Student: The target is large ribosomal subunit protein uL23 from Anaeromyxobacter dehalogenans.

Target sequence: MNLAVQDVVKRPLITEKAERAREASRQYAFEVHRDATKIQVKQAVEKLFNVHVLDVRTAIARGKNKRVGRNVGRRPNWKKAYVTLKEGDTIALFEGT

Starting minibinder sequence: QIFNLRRDDPLPLRYMSRRQQRLARALIRVSREEGVLGKEYTLELVSDTNLVIRTNGINVMINLLEEDVAAVIIYDRRTGDMKLMYVELQ

Folding the sequences together gives this model.
């Protein structure tokens, strides 16, 4: 699928594990489009944030269960990406809480 | 270098390169047009080609892509929503 850059990277993941990875190894975690390839993720992050990406790893995460009345449904699976930046590169957009 | 500014303050142009000045003007213009620029904000000169403002839980970043074209990204820290725009520099 040919995805627009803004459709590839949906949002950053803000977890304690993601924060430690960012600090320890310049690894940023994102929710990405289910159909995004590692190459598309690399290209989108480099273009959007003006950084150099050394590595991208992806994983499929299970959607959480949700309650609809007395029934239990499940949210769709989603794709997580871990992006490692070149030494010295950071993404200031996400900083300064 | 980080500046604390009010919405109507003049930009601290003397601390900026010509390229940064062009990016800052575009960043502020877009932030106002999109209605995300608060009464007060911080402006960070991240690099010669990358500036960020932070206001009311919203971060807006500009990155130079080409000589006269930049990307502006609006990130709402409260919701995680992101919006991307491309702008021509003046």

The structures and binding effects here are computed, so experiments would have to confirm them.

What do you predict for target engagement if the binder takes both Asn59 to Asp and Ile73 to Trp?

Tutor: Probably far weaker engagement. In the start, Asn59 hydrogen-bonds to the backbone of target Leu93 and Glu95, while Ile73 rests against target Leu48, Phe49 and Leu93. The variant cannot be placed reliably on the target. Aspartate lacks asparagine's hydrogen-bond donor and tryptophan may be too bulky, but either or both could be responsible.

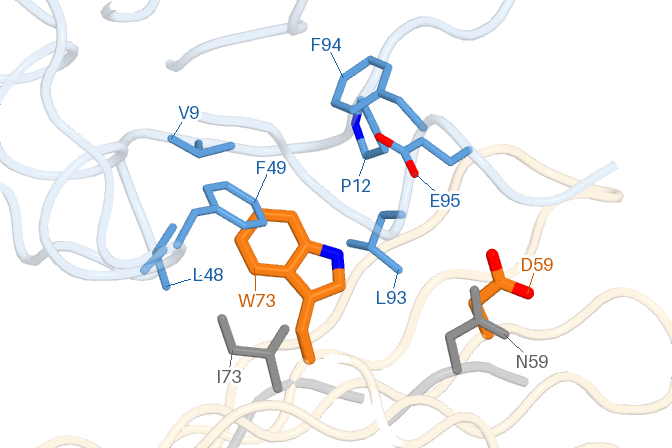
Asn59 to Asp and Ile73 to Trp near target Leu48, Phe49, Leu93 and Glu95, with old side chains gray, new ones orange and target residues blue. The close-ups each come from a single predicted structure, whose polar contacts are dashed; the text counts only contacts that most of the models share.

Student: Is Arg77 to Ser likely to be harmful to binding?

Tutor: No, it is predicted to be neutral. This loop arginine only grazes target Gly96 and Thr97. Serine settles against Thr97, and binder Met82 gains contact with target Pro12, with no net benefit. The long, charged side chain appears dispensable.

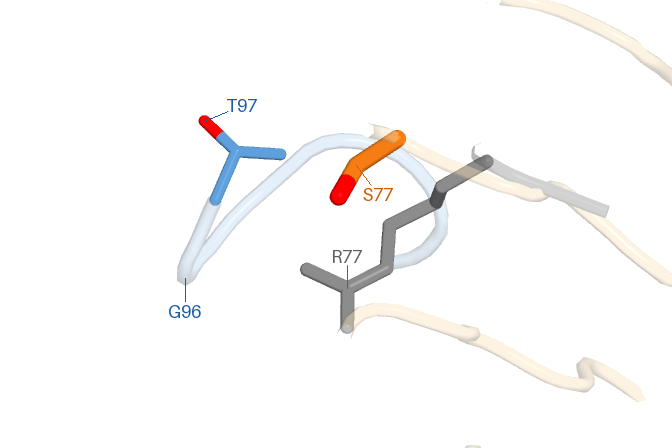
Arg77 to Ser beside target Gly96 and Thr97.

Student: Would the Tyr75 to Phe variant bind better or worse than the running best?

Tutor: Neither; it is modelled as about the same. On strand 5, Tyr75 lies against target Pro12, Leu93 and Phe94. Phenylalanine keeps these and adds target Ile14, while binder Met82 again reaches Pro12. The ring, rather than its hydroxyl, seems to be what suits this nonpolar patch.

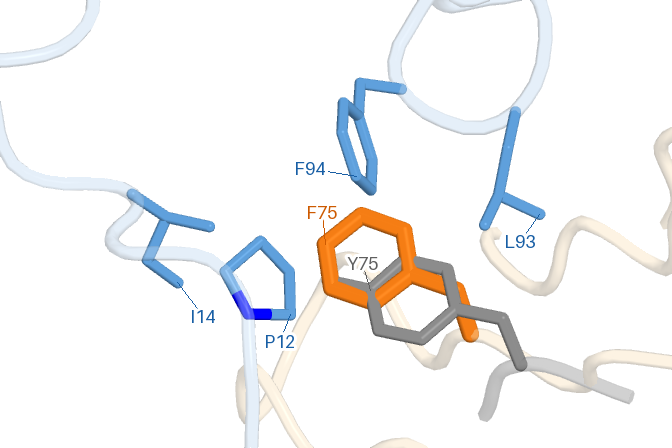
Tyr75 to Phe among target Pro12, Ile14, Leu93 and Phe94.

Student: What verdict would you give Arg77 to Tyr?

Tutor: Neutral; predicted binding is flat. Tyrosine leans on target Thr97, which arginine only brushes. Binder Tyr75 also reaches target Ile14, and binder Met82 meets target Val9 and Pro12, so extra contacts need not make a better design.

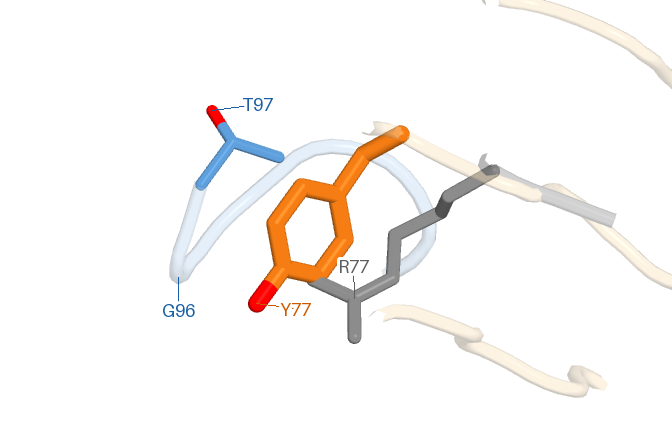
Arg77 to Tyr next to target Gly96 and Thr97.

Student: Explain what Asn59 to Leu does to binding.

Tutor: It impairs predicted binding, and no dependable bound arrangement emerges. Leucine is close to asparagine in size, but its side chain cannot hydrogen-bond to the backbone of target Leu93 and Glu95. I infer that this strand 4 position needs its polar amide.

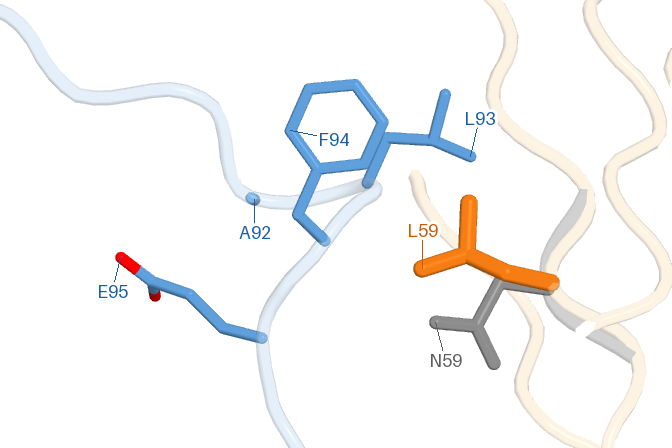
Asn59 to Leu, overlaid on the earlier design's pose, near target Ala92, Leu93, Phe94 and Glu95.

Student: Imagine a design that differs from the running best only by Asn50 to Gln and Leu84 to Ile. How would its affinity compare?

Tutor: Higher predicted affinity, so it replaces the start as the running best. Binder Asn50, on strand 3, has no lasting target contact, whereas the longer glutamine hydrogen-bonds to the backbone of target Phe49. On strand 6, Ile84 touches target Gln6 and Leu48, as leucine does.

Elsewhere, binder Met82 gains target Pro12 and Phe94, and binder Tyr86 gains target Gln6. Binder Val46 leaves target Ala92, and binder Thr49 loses its hydrogen bond to target Asn50. This design alone cannot divide the credit between the substitutions.

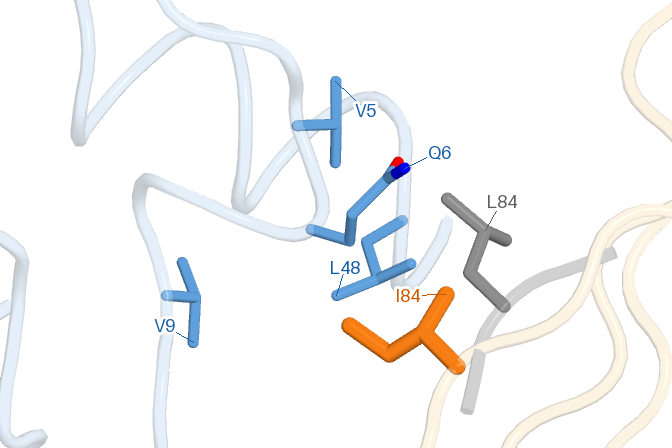
Leu84 to Ile near target Val5, Gln6, Val9 and Leu48.

Student: Predict the consequence of Tyr86 to Phe for target engagement.

Tutor: The prediction is stronger engagement, and this becomes the running best. Tyr86, on strand 6, both touches and hydrogen-bonds to target Gln6. Phenylalanine keeps the packing without the bond, while the backbone of binder Gly80 gains a hydrogen bond to target Arg11. Perhaps the hydroxyl's bond does not repay the cost of shedding water, or the strand sits better without it.

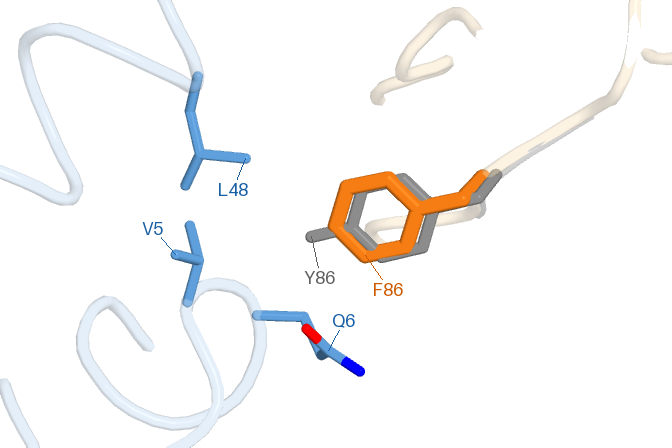
Tyr86 to Phe beside target Val5, Gln6 and Leu48.

Student: Is Arg77 to Lys likely to harm binding?

Tutor: No, the expected effect is neutral. In the running best, Arg77 rests on target Gly96; lysine keeps the positive charge and hydrogen-bonds to that residue's backbone. The exchange seems an even one, and arginine stays.

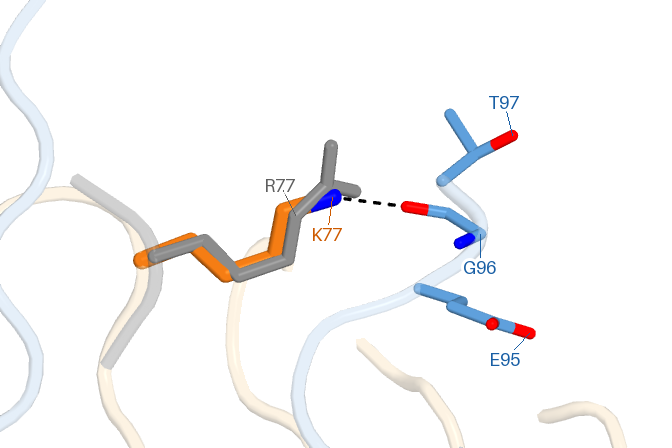
Arg77 to Lys near target Glu95, Gly96 and Thr97.

Student: Would a variant with Arg54 to Pro and Leu65 to Ile bind better or worse than the running best?

Tutor: Far worse, by the prediction. From strand 3, Arg54 hydrogen-bonds to the backbone of target Ala92 and Glu95 and touches target Thr97. Proline keeps none of this, whereas Ile65 on strand 4 preserves leucine's contact with target Lys47. Binder Thr49 regains its bond to target Asn50, but the backbone of binder Thr79 loses its bond to target Arg11. Proline, which also tends to disrupt strands, is the likelier cause, though its effect is not isolated.

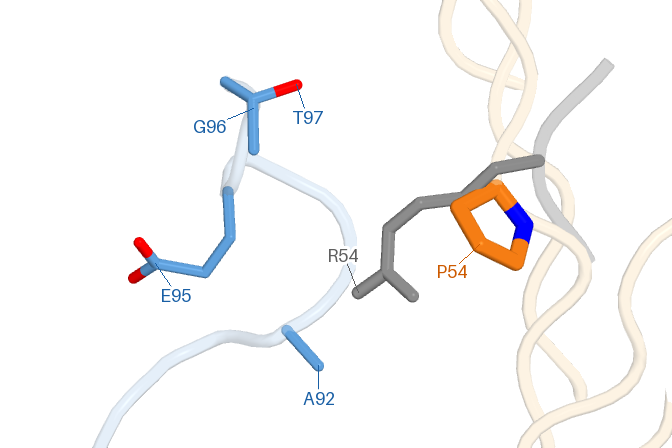
Arg54 to Pro near target Ala92, Glu95, Gly96 and Thr97.

Student: What is your verdict on Ile84 to Asn?

Tutor: Unfavourable; computed binding goes down. Asparagine still touches target Gln6 and Leu48 and adds a hydrogen bond to the Gln6 backbone, while binder Phe86 gains target Val5. The contacts alone do not explain the decline. Burying a polar amide against that leucine may cost more than the bond returns.

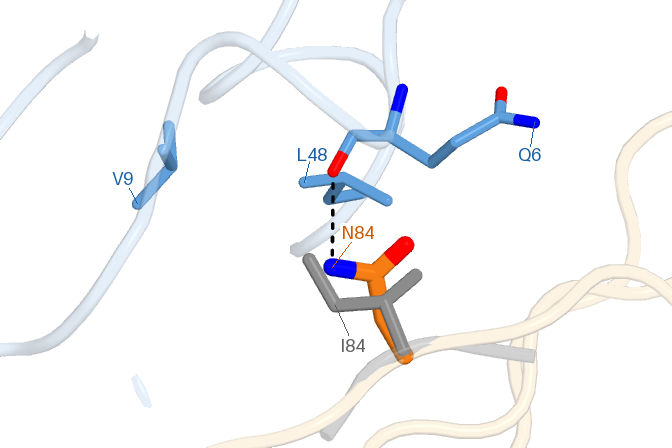
Ile84 to Asn beside target Gln6, Val9 and Leu48.

Student: Explain what Gln50 to Ser does to binding.

Tutor: It leaves predicted binding about unchanged, so glutamine stays. The shorter serine loses the bond to the backbone of target Phe49, and binder Met61 trades target Phe49 for Ala92. Glutamine's bond thus looks inessential, which hints that Leu84 to Ile matters more in the earlier pair.

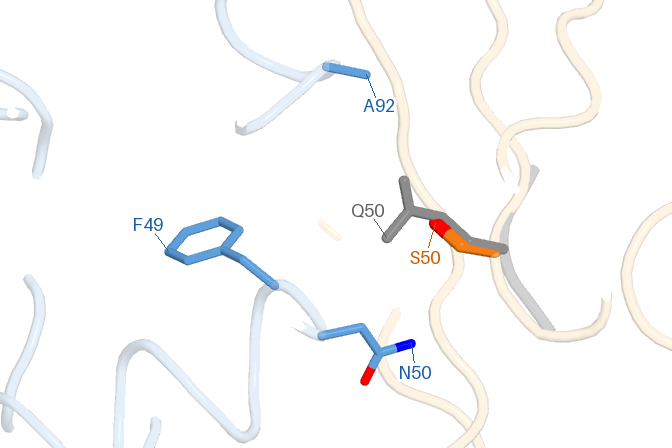
Binder Gln50 to Ser near target Phe49, Asn50 and Ala92.

Student: Imagine the running best with only Met82 to Trp. How would its affinity compare?

Tutor: Far lower predicted affinity. Met82, on strand 6, fits against target Val9, Arg11, Pro12 and Phe94. Tryptophan keeps these, adds target Lys10, Phe30, Phe49 and Leu93, and hydrogen-bonds to the Lys10 backbone. Binder Thr49 also bonds to target Asn50. However, the backbones of binder Thr79 and Gly80 lose their bonds to target Arg11, suggesting that the rigid ring displaces the neighbouring stretch of binder.

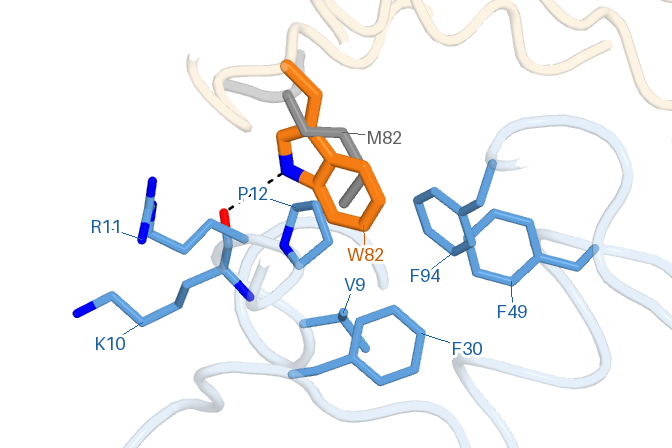
Met82 to Trp among target Val9, Lys10, Arg11, Pro12, Phe30, Phe49 and Phe94.

Student: Predict the consequence of Arg54 to Trp together with Arg77 to Ser.

Tutor: Weaker engagement is expected. Trp54 bonds to the backbone of target Glu95 but loses arginine's hold on target Ala92 and Thr97, and binder Asn59 loses its own bond to Glu95. Ser77 gives up target Gly96 and only skims Thr97. Since Arg77 to Ser alone is neutral in the starting design, position 54 is the likelier cause.

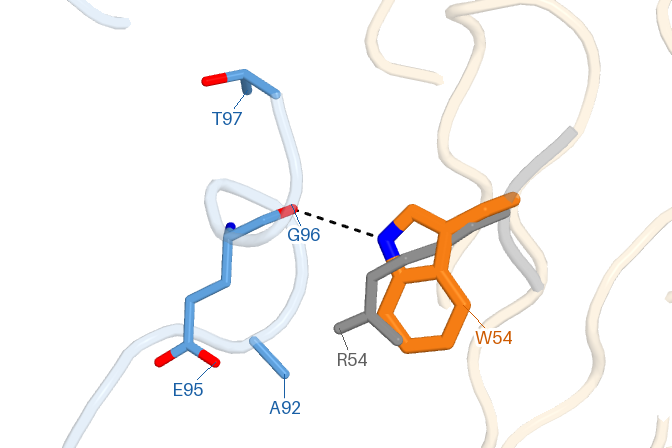
Arg54 to Trp near target Ala92, Glu95, Gly96 and Thr97.

Student: Is Met61 to Gln likely to be harmful?

Tutor: No, it is modelled as neutral, and methionine stays. On strand 4, Met61 lies against target Phe49 and Leu93. Glutamine, similarly slim and flexible, keeps Leu93 and hydrogen-bonds to the backbone of target Leu48, which may offset losing Phe49.

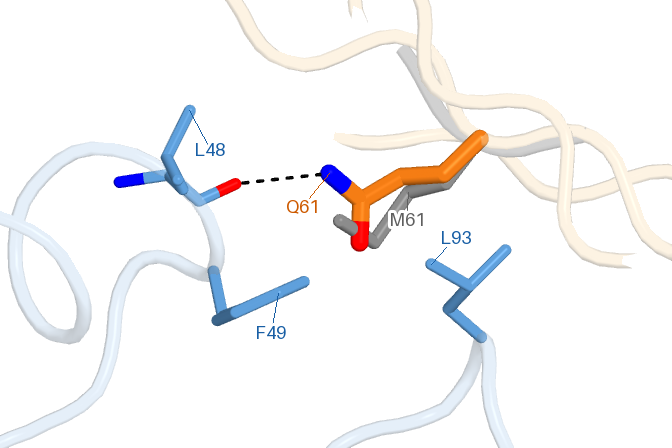
Met61 to Gln beside target Leu48, Phe49 and Leu93.

Student: Would the Glu67 to Asp variant bind better or worse than the running best?

Tutor: Neither; predicted binding is about the same. Neither residue makes a persistent target contact from this loop, and the charge is preserved, so the interface presumably feels little difference.

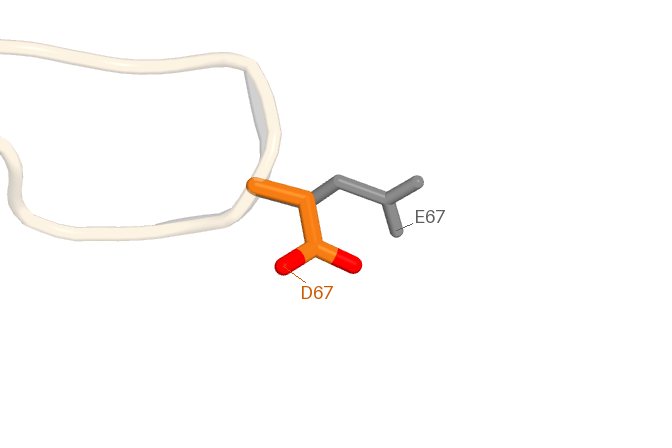
Glu67 to Asp, with no target residue close enough to draw.

Student: What verdict would you give Ile73 to Ala combined with Met82 to Phe?

Tutor: Strongly unfavourable; computed binding falls a long way. Ala73 keeps target Leu93 but no longer reaches target Leu48 or Phe49, probably leaving a gap. Phe82 gains target Lys10 and Leu93 but loses target Phe94. Binder Tyr75 picks up target Ile14, while binder Thr79 loses its backbone bond to target Arg11. Both substitutions could contribute.

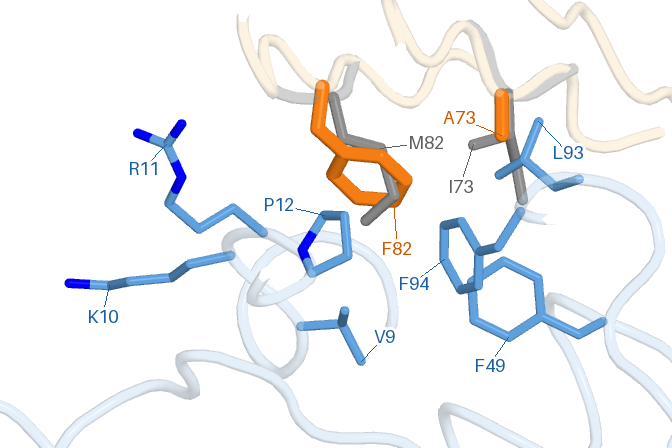
Ile73 to Ala and Met82 to Phe near target Val9, Arg11, Pro12, Phe49, Leu93 and Phe94.

Student: Explain what Ala71 to Lys plus Ile73 to Glu does to binding.

Tutor: The pair greatly impairs predicted binding, and the binder's placement becomes uncertain. In the running best, Ala71 on strand 5 just brushes target Leu48, while Ile73 covers target Leu48, Phe49 and Leu93. Burying charges against this hydrophobic patch is probably costly, though their separate effects are unknown.

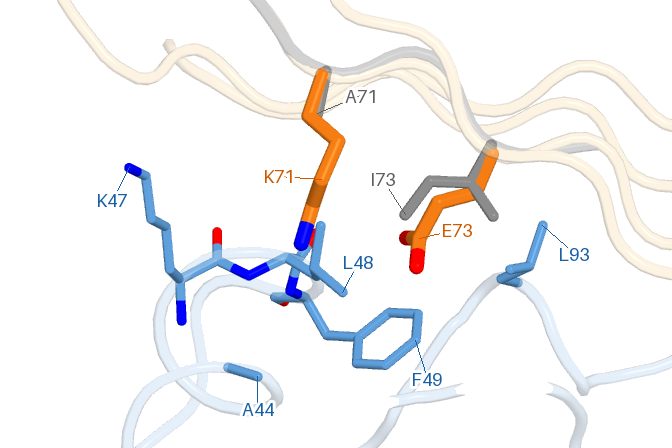
Ala71 to Lys and Ile73 to Glu, overlaid on the earlier design's pose, near target Ala44, Lys47, Leu48, Phe49 and Leu93.

Student: Imagine that the only difference is Ile73 to Thr. How would affinity compare?

Tutor: Lower predicted affinity than the running best. Threonine is branched like isoleucine but smaller and polar, and it retains target Leu93 while losing target Leu48 and Phe49. This isolates position 73 and supports the idea that it needs to fill the patch with nonpolar atoms.

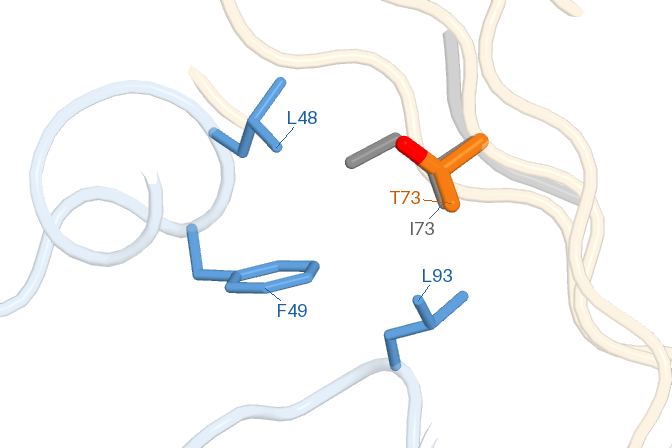
Ile73 to Thr beside target Leu48, Phe49 and Leu93.

Student: Predict the consequence of Met61 to Tyr for target engagement.

Tutor: The prediction is weaker engagement. Tyrosine keeps methionine's contacts with target Phe49 and Leu93 and adds hydrogen bonds to the backbone of target Leu48 and Phe49, while binder Val46 regains target Ala92. These contacts do not account for the loss. Since glutamine is tolerated here, bulk or rigidity is a likelier problem than polarity.

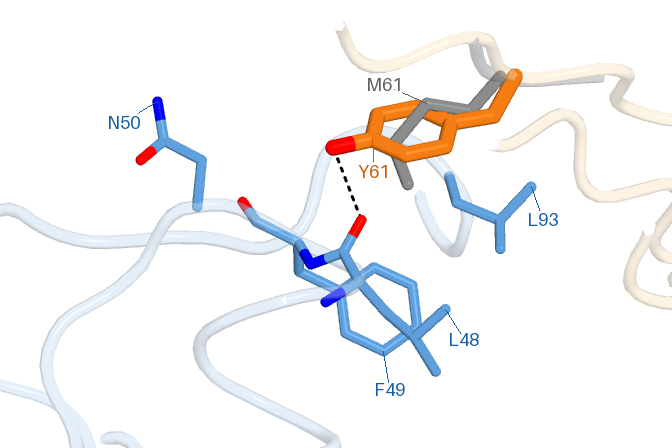
Met61 to Tyr near target Leu48, Phe49, Asn50 and Leu93.

Student: Which design is best overall?

Tutor: The one carrying Asn50 to Gln, Leu84 to Ile and Tyr86 to Phe. It is predicted to bind far better than the start, with a confidently modelled interface.

Its sequence is: QIFNLRRDDPLPLRYMSRRQQRLARALIRVSREEGVLGKEYTLELVSDTQLVIRTNGINVMINLLEEDVAAVIIYDRRTGDMKIMFVELQ

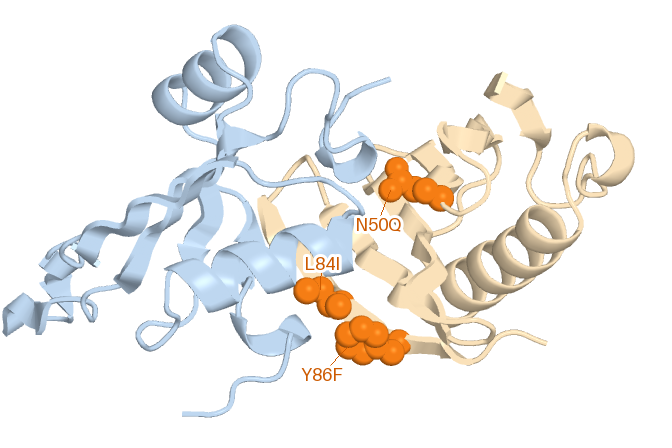
The whole final complex, with the target pale blue, the binder pale orange and side chains that differ from the start as orange spheres.

Student: What does this target want from a binder?

Tutor: The predictions favour a sheet whose nonpolar side chains fit the surface formed by target Pro12, Leu48, Phe49, Leu93 and Phe94. On the binder, that means isoleucine at 73, tyrosine or phenylalanine at 75, flexible methionine at 82, and slim methionine or glutamine at 61. Beside target Gln6, they favour isoleucine at 84 and phenylalanine at 86.

Polar contacts surround this core. Binder Arg54 and Asn59 offer hydrogen-bond donors to the target backbone at Ala92, Leu93 and Glu95, and binder Asn63, never varied here, bonds to the backbone of target Leu48. Target Arg11 meets the backbones of binder Thr79 and Gly80 and forms a salt bridge with binder Asp81. Binder positions 50, 67 and 77 look tolerant of change.

The predictions argue against shrinking 73, making 73 or 84 polar, replacing the donors at 54 or 59, and putting large rings at 61 or 82, even when those rings add contacts.